The target is the flagellar export chaperone FlgN from Pseudoalteromonas.

Target sequence: MADQTALCLQKLSQQATQLESLLEVLDKELDTLASKSGDGLKDLARTKLTLVNAVQKLDKEIATFGDETLNSSEVASKIASIRKQLELCQHKNEVNAQAARQAQLSVQQMKEILIGTPTSVTYDQGGSVRTSDSGLVRNIKA

Starting binder sequence: NNDDDSSFFFGILFGLISGLILQSPAIILLYLMFIIQKLQEAKENGEDTEEAEEEIEELKEIFGEEEVEELLEEAKKELEKAQ

Modelled complex:
Amino acid sequence: MADQTALCLQKLSQQATQLESLLEVLDKELDTLASKSGDGLKDLARTKLTLVNAVQKLDKEIATFGDETLNSSEVASKIASIRKQLELCQHKNEVNAQAARQAQLSVQQMKEILIGTPTSVTYDQGGSVRTSDSGLVRNIKA
Amino acid sequence: NNDDDSSFFFGILFGLISGLILQSPAIILLYLMFIIQKLQEAKENGEDTEEAEEEIEELKEIFGEEEVEELLEEAKKELEKAQ
Repeated sequence: MADQTALCLQKLSQQATQLESLLEVLDKELDTLASKSGDGLKDLARTKLTLVNAVQKLDKEIATFGDETLNSSEVASKIASIRKQLELCQHKNEVNAQAARQAQLSVQQMKEILIGTPTSVTYDQGGSVRTSDSGLVRNIKA
Repeated sequence: NNDDDSSFFFGILFGLISGLILQSPAIILLYLMFIIQKLQEAKENGEDTEEAEEEIEELKEIFGEEEVEELLEEAKKELEKAQ
């Protein structure tokens, strides 16, 4: 009977379905990061965590099959397909991490524009101003 | 090498999935910066801040209270640098 091969393929199919859902969440996460609103980010984060945990659980279950099953032609082909899905998930996650860092810079930059020129944020420039207090080079200011 | 060959499927997937789980401090920090921005705008407009405070508590449920509190302090510092 091929019960072990069929069971393994069923778990691999479940894992592939979870990875497709994860790819969708990662795409939505990027769209949300690009919108700069933050709405829905926590729900996406919760769903992402749930999917990653489900994929990990299936991975541990699949690892319990014997080498005869895991090396069969059908199972090996499916594992290769799943490895490509995981690589794509990793790539999208790296893109989203980069997008988050860019969004952080954009938030900081917008706040600087709204508040105006920082007048005493940097001591090097403020040091010139302070020397006017102690009788010094006042006009180093650009 | 024989350990890798015997468990090639497990090793590859487990390593990638573990990396995926551990990668999101930048995203959490951004979430917190957005929430702090909402909180500041609500205060400036005389609006209720309860929604923003609830979002912080929900993030603590998702990511853990201690980690969110540490990143919240970092987010406040990042936003203060822009002043």

Every structure and every change in binding described here comes from computation, not from measurement.

## Mutant 1

The binder takes four replacements: L to A at position 20, Q to T at 23, S to I at 24 and Y to F at 31. Beforehand, L20 rests on the target's N93, Q23 grazes it, S24 hydrogen-bonds to K48, and Y31 lies against L41 and A45.

The thing to know about this set is that it is predicted to strengthen the interaction, so it becomes the parent, the design that further mutants are built on. The binder shifts: A20 meets target V52, T23 hydrogen-bonds to K48 and N93, I24 lies along K48 and L49, and F31 touches L41 and K42. The greasier side chains at 24 and 31 may suit those leucines and the lysines' hydrocarbon stems.

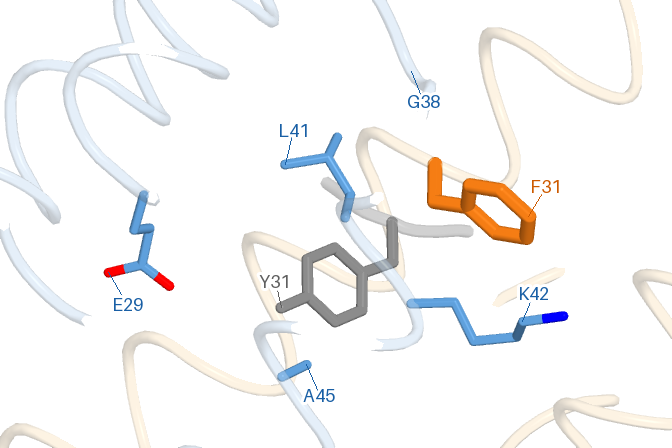
Y to F at position 31 near target L41, K42 and A45, with the old side chain gray, the new one orange and target residues blue. These views use one predicted model apiece and draw its polar contacts as dashes; the text follows the consensus of the predictions, so the two can differ.

## Mutant 2

The replacements are L to A at position 30 and K to E at 81. L30 sits against target L41, A103 and Q104, while K81 only brushes Q108.

In this variant, predicted recognition of the target is poorer than in the parent, which stays. No reliable pose emerges, but alanine plausibly leaves a gap where leucine fills a hydrophobic patch.

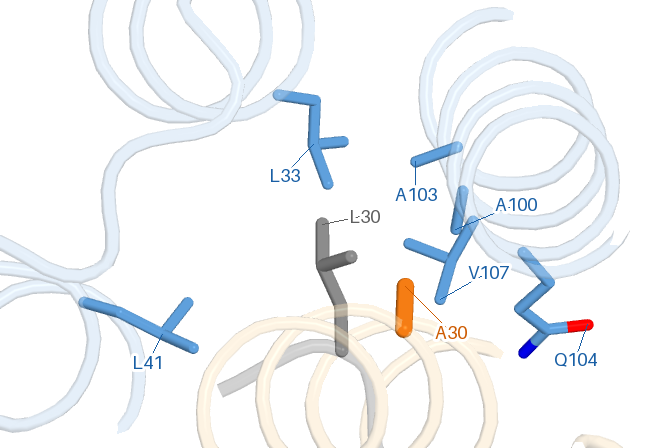
L to A at position 30, near target L41, A103 and Q104.

## Mutant 3

This mutant pairs L to F at position 16 with F to Y at 34. L16 touches target L22 and C89; F34 lies against the K36–G38 loop and V107.

With this pair, modelled binding comes out stronger than for the parent, and both are carried forward. F16 extends to target V52, Q90 and N93, while Y34 adds a hydrogen bond to the backbone of K36. Fuller packing by the ring, the new hydroxyl, or both could be responsible.

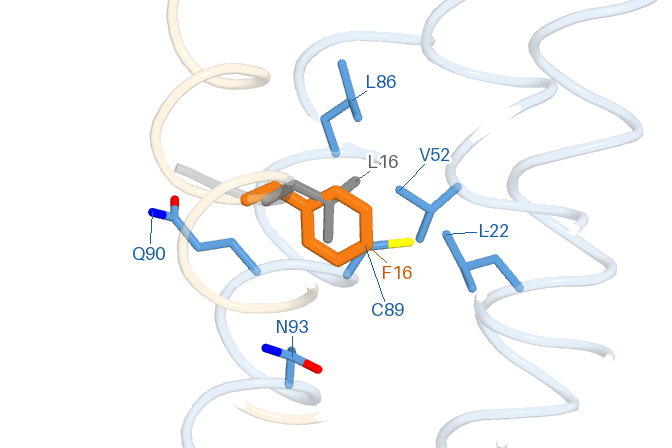
L to F at position 16, among target L22, V52, C89, Q90 and N93.

## Mutant 4

Here G goes to S at position 19, A to N at 20, L to M at 30 and A to Q at 82. The G19 backbone hydrogen-bonds to target N93, which A20 skims. L30 contacts the target's L41, A103 and Q104, and A82 its Q108 and E112.

These replacements are predicted to weaken the interaction greatly and are dropped. The binder cannot be placed with confidence; larger side chains at 19 and 20 may crowd its approach to N93.

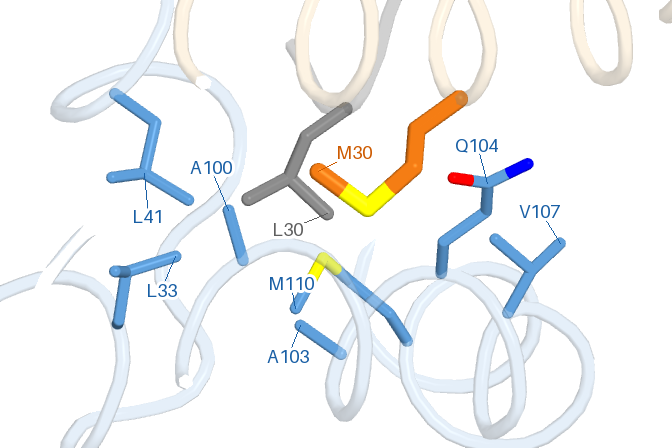
L to M at position 30, beside target L41, A103 and Q104.

## Mutant 5

The binder's second helix receives E to W at position 55 and F to L at 63. E55 forms a salt bridge with target K42, and F63 covers A45, R46 and L49.

Predicted recognition is far poorer than in the parent, which is kept. The pose is uncertain, but tryptophan cannot form the salt bridge and leucine offers less surface, either of which could matter.

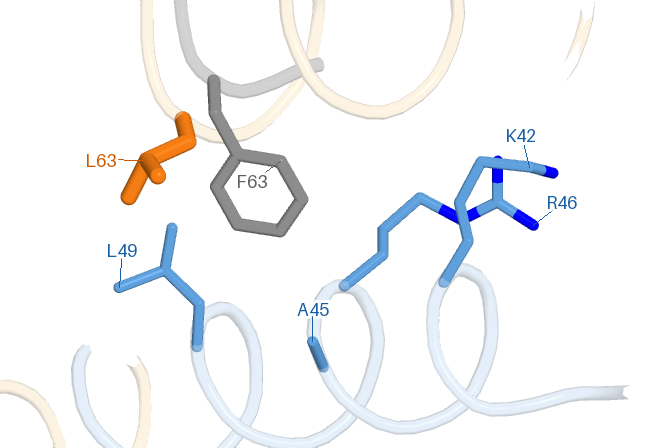
F to L at position 63, overlaid on the parent's pose near target A45, R46 and L49.

## Mutant 6

Next come F to V at position 10 and L to H at 30. F10 leans on target I79, I82 and L86, with a backbone hydrogen bond to D59. L30 occupies the patch around target L41 and A103.

Computed binding comes out far weaker, and neither replacement is kept. With no trustworthy pose, one guess is that polar histidine suits the largely nonpolar patch badly.

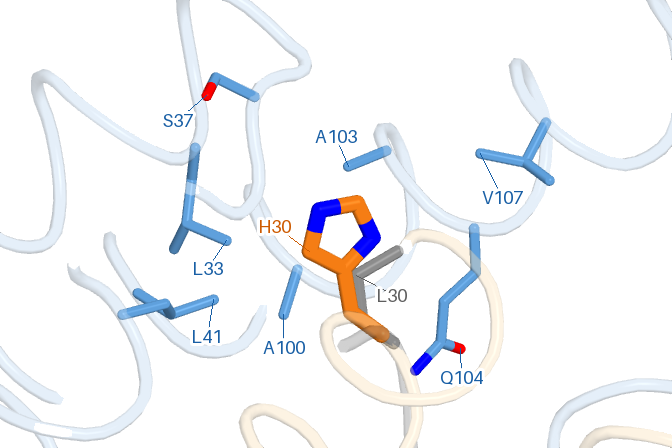
L to H at position 30, near target L41, A103 and Q104.

## Mutant 7

This mutant combines F to N at positions 10 and 16, I to M at 17 and Y to A at 34. F10 touches target I79, I82 and L86, F16 the pocket around L22 and C89, I17 the side of Q56, and Y34 the K36 loop.

The combination is predicted to weaken the interaction severely, so the parent stands. No dependable pose results, probably because losing three aromatic rings strips away much of the packing surface.

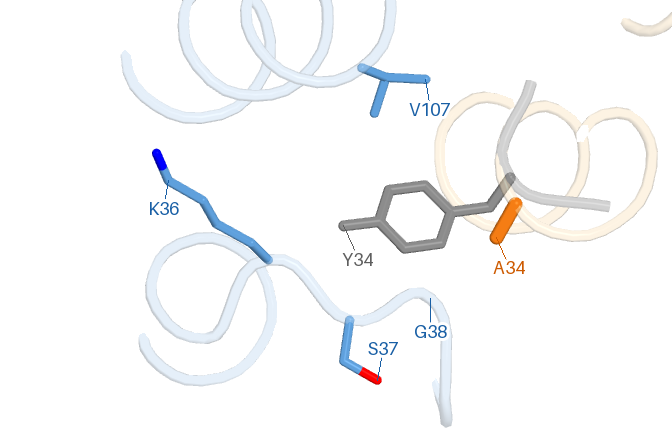
Y to A at position 34, overlaid on the parent's pose by target K36, S37, G38 and V107.

## Mutant 8

The replacements are G to T at position 19 and Y to L at 34. The G19 backbone hydrogen-bonds to target N93; Y34 spans the K36 loop and V107.

In this variant, modelled recognition is poorer than in the parent, and the pair is discarded. T19 touches target N93 and E94 without the hydrogen bond, L34 retains only V107, and binder F10 loses its bond to D59. Leucine seems unable to hold the loop as a ring does.

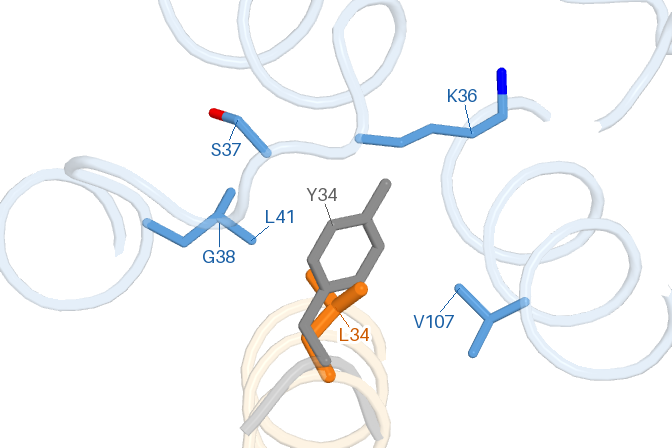
Y to L at position 34, with target K36, S37, G38 and V107.

## Mutant 9

Here I goes to Q at position 12, I to T at 24, L to A at 30 and E to M at 58. I12 touches target L86, E87 and Q90, I24 touches K48 and L49, L30 fills the L41 patch, and E58 pairs with K42.

With these replacements, predicted binding comes out far weaker than for the parent, which remains. The pose is unresolved; giving up three hydrophobic contact points and a salt bridge is a likely cause.

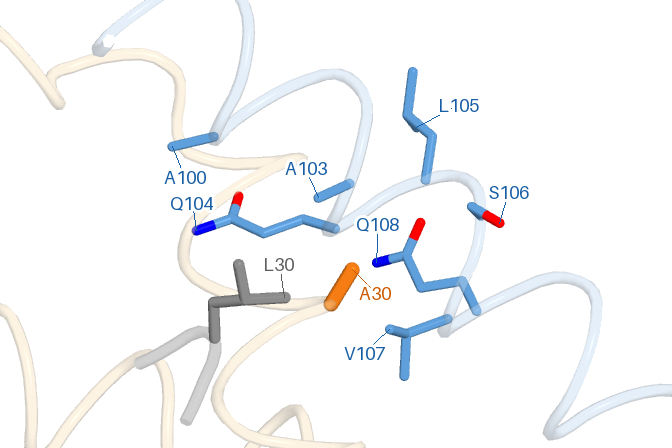
L to A at position 30, overlaid on the parent's pose near target A103, Q104 and V107.

## Mutant 10

F to L at position 16 accompanies Y to E at 34. F16 fills the target pocket around L22 and C89, and Y34 hydrogen-bonds to the K36 backbone.

The thing to know about this pair is that it sharply weakens the predicted interaction and is left behind. No reliable pose is found. An earlier parent accommodates L16, so suspicion falls more on glutamate, which puts a charge in place of a broad ring.

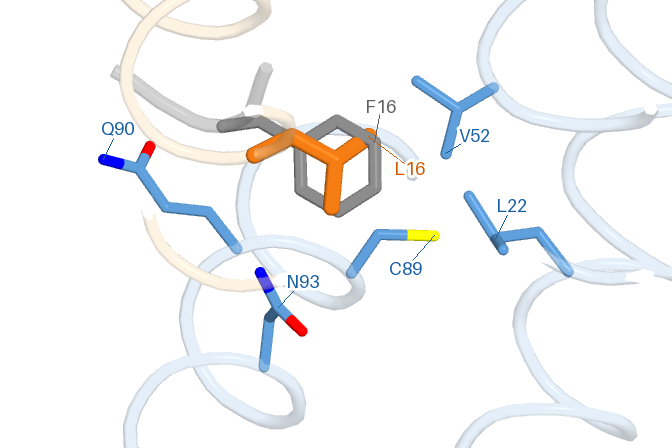
F to L at position 16, among target L22, V52, C89, Q90 and N93.

## Mutant 11

This mutant carries T to P at position 23 and L to F at 79. T23 hydrogen-bonds to target N93 and touches A97; binder L79 rests on target K111.

Computed recognition is far poorer, and the parent is retained. F79 adds contact with target V107 and a backbone hydrogen bond to K111, but the binder shifts and P23 holds no stable contact. Proline lacks both a hydroxyl and a backbone NH, so it may distort the helix as well as forfeit the bond.

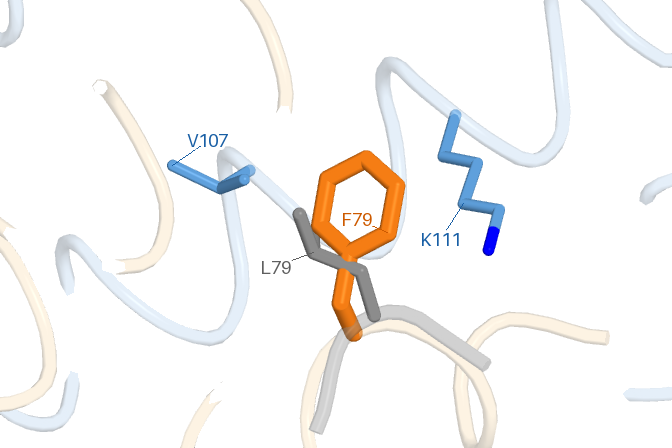
L to F at position 79, beside target V107 and K111.

## Mutant 12

Two neighbours change: M to Y at position 33 and Y to E at 34. M33 lies on target Q104 and V107, and Y34 on V107 and the K36 loop.

With these, binding is expected to be far weaker, and both are dropped. The pose is again undetermined. Both mutants containing E34 fare badly, which implicates glutamate without isolating it.

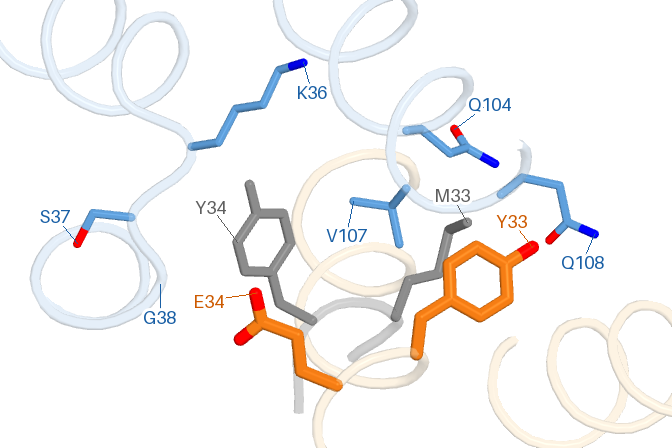
Y to E at position 34 and M to Y at 33, near target K36, G38, Q104 and V107.

## Mutant 13

The replacements are F to V at position 8 and Q to V at 37. F8, in a loop, touches target Q56 and D59. Q37 hydrogen-bonds to the target's V107 backbone and touches K111.

The pair is predicted to strengthen the interaction, giving a new parent. V8 makes a backbone hydrogen bond to target R83, V37 keeps the K111 contact, and binder L13 and F16 both gain L86. The smaller residue at 8 may let the loop settle differently, outweighing the contacts lost by Q37 and binder F9.

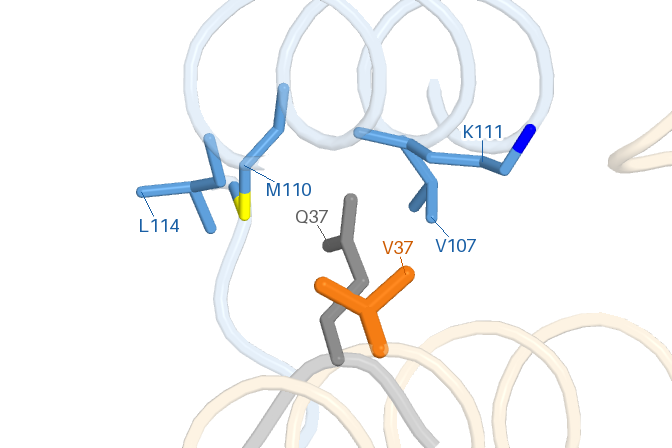
Q to V at position 37, near target V107, M110, K111 and L114.

## Mutant 14

Here I goes to R at position 24, I to L at 27, Y to F at 34 and E to D at 41. I24 touches target K48 and L49, and I27 touches E29, L33 and L41. Y34 now hydrogen-bonds to the target's S37 backbone, while binder E41 scarcely reaches L114.

Predicted recognition is far poorer than in the parent, which stays. There is no credible pose. F34 is tolerated in earlier designs, so a likelier culprit is arginine's positive charge beside target K48.

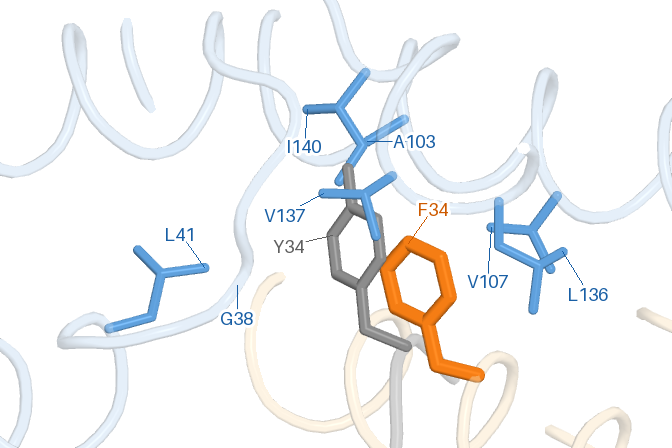
Y to F at position 34, with target G38, L41, A103 and V107.

## Mutant 15

This set is F to L at position 16, L to Q at 30, F to Y at 31 and M to I at 33. F16 fills the target's C89 pocket, L30 and F31 share its L41, and M33 covers Q104 and V107.

Modelled binding comes out far weaker, and the set is discarded. In a shifted pose, L16 retains only target C89, Q30 makes just glancing contact, Y31 meets G38 and L41, and I33 keeps only V107. Thinner packing along the helix probably explains the drop.

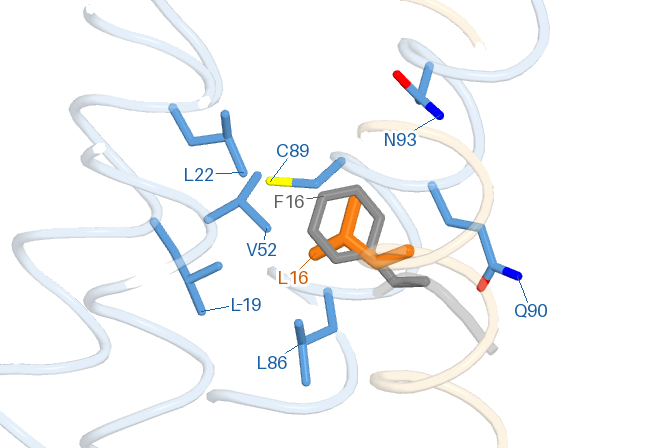
F to L at position 16, near target L22, V52, L86 and C89.

## Mutant 16

I to V at position 17 comes with A to E at 26. I17 rests on target Q56, and A26 hardly reaches Q104.

The thing to know about this pair is that it strengthens the predicted interaction, so both join the parent. V17 touches target V52 as well as Q56, and E26 hydrogen-bonds to Q104 through backbone and side chain. A carboxylate is a good partner for glutamine's amide, which may account for part of the gain.

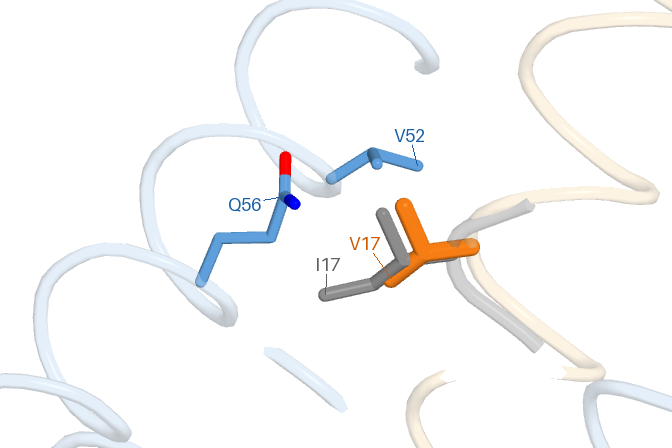
I to V at position 17, beside target V52 and Q56.

## Mutant 17

The replacements are I to N at position 12, F to Y at 16 and 31, and Q to Y at 40. I12 touches target L86, E87 and Q90, F16 fills the C89 pocket, F31 lies on L41 and K42, and Q40 brushes K111, I115 and L136.

In this variant, predicted recognition is poorer than in the parent, which is kept. The binder shifts: Y31 holds the same partners and Y40 rests on target I115, but N12 and Y16 lose steady contact. Added polarity at 12 and 16 probably fits this hydrophobic region poorly.

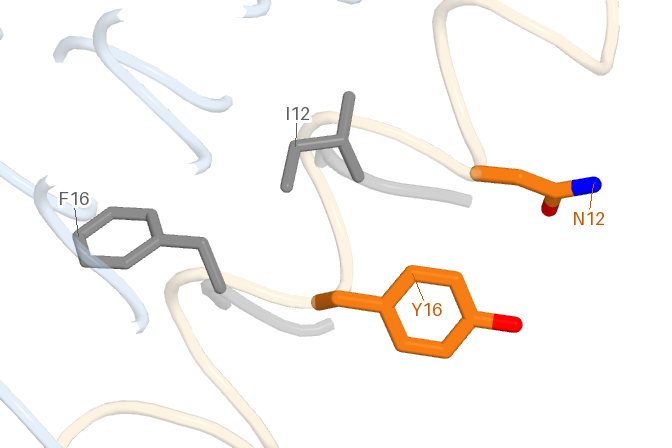
F to Y at position 16 and I to N at 12, with the parent overlaid on the new pose and no target residue near enough to draw.

## What the target wants

The best design is mutant 16, which also inherits the replacements of mutants 1, 3 and 13. It is predicted to bind far better than the start, with a confidently modelled interface.

Final sequence: NNDDDSSVFFGILFGFVSGAILTIPEIILLFLMYIIVKLQEAKENGEDTEEAEEEIEELKEIFGEEEVEELLEEAKKELEKAQ

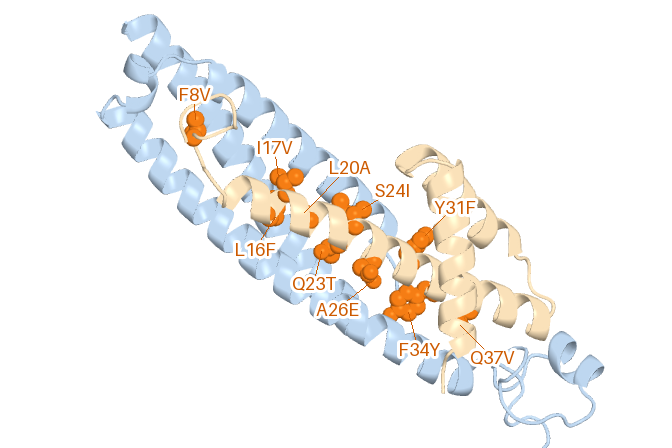
The final complex, with the target pale blue, the binder pale orange and side chains that differ from the start as orange spheres.

The predictions favor a long, mostly hydrophobic helical face, although replacements always come in groups, so each position's preference is an inference. The apparent anchors are phenylalanine at binder position 16, against target L22, V52 and C89; leucine at 30, against L41 and A103; and an aromatic ring, preferably tyrosine, at 34, between the K36 loop and V107. Nonpolar side chains at binder positions 8, 12, 17, 24, 27, 31, 33, 37 and 63 extend that surface.

They also favor a few well-placed polar contacts: binder G19 and T23 with target N93, E26 with Q104, K38 with D39, and E55 and E58 with K42. They disfavor mutants that shrink the anchors, add polarity at 12, 16, 24 or 30, put a charge at 34, enlarge G19, remove the acids facing K42, or place proline at 23 within the helix.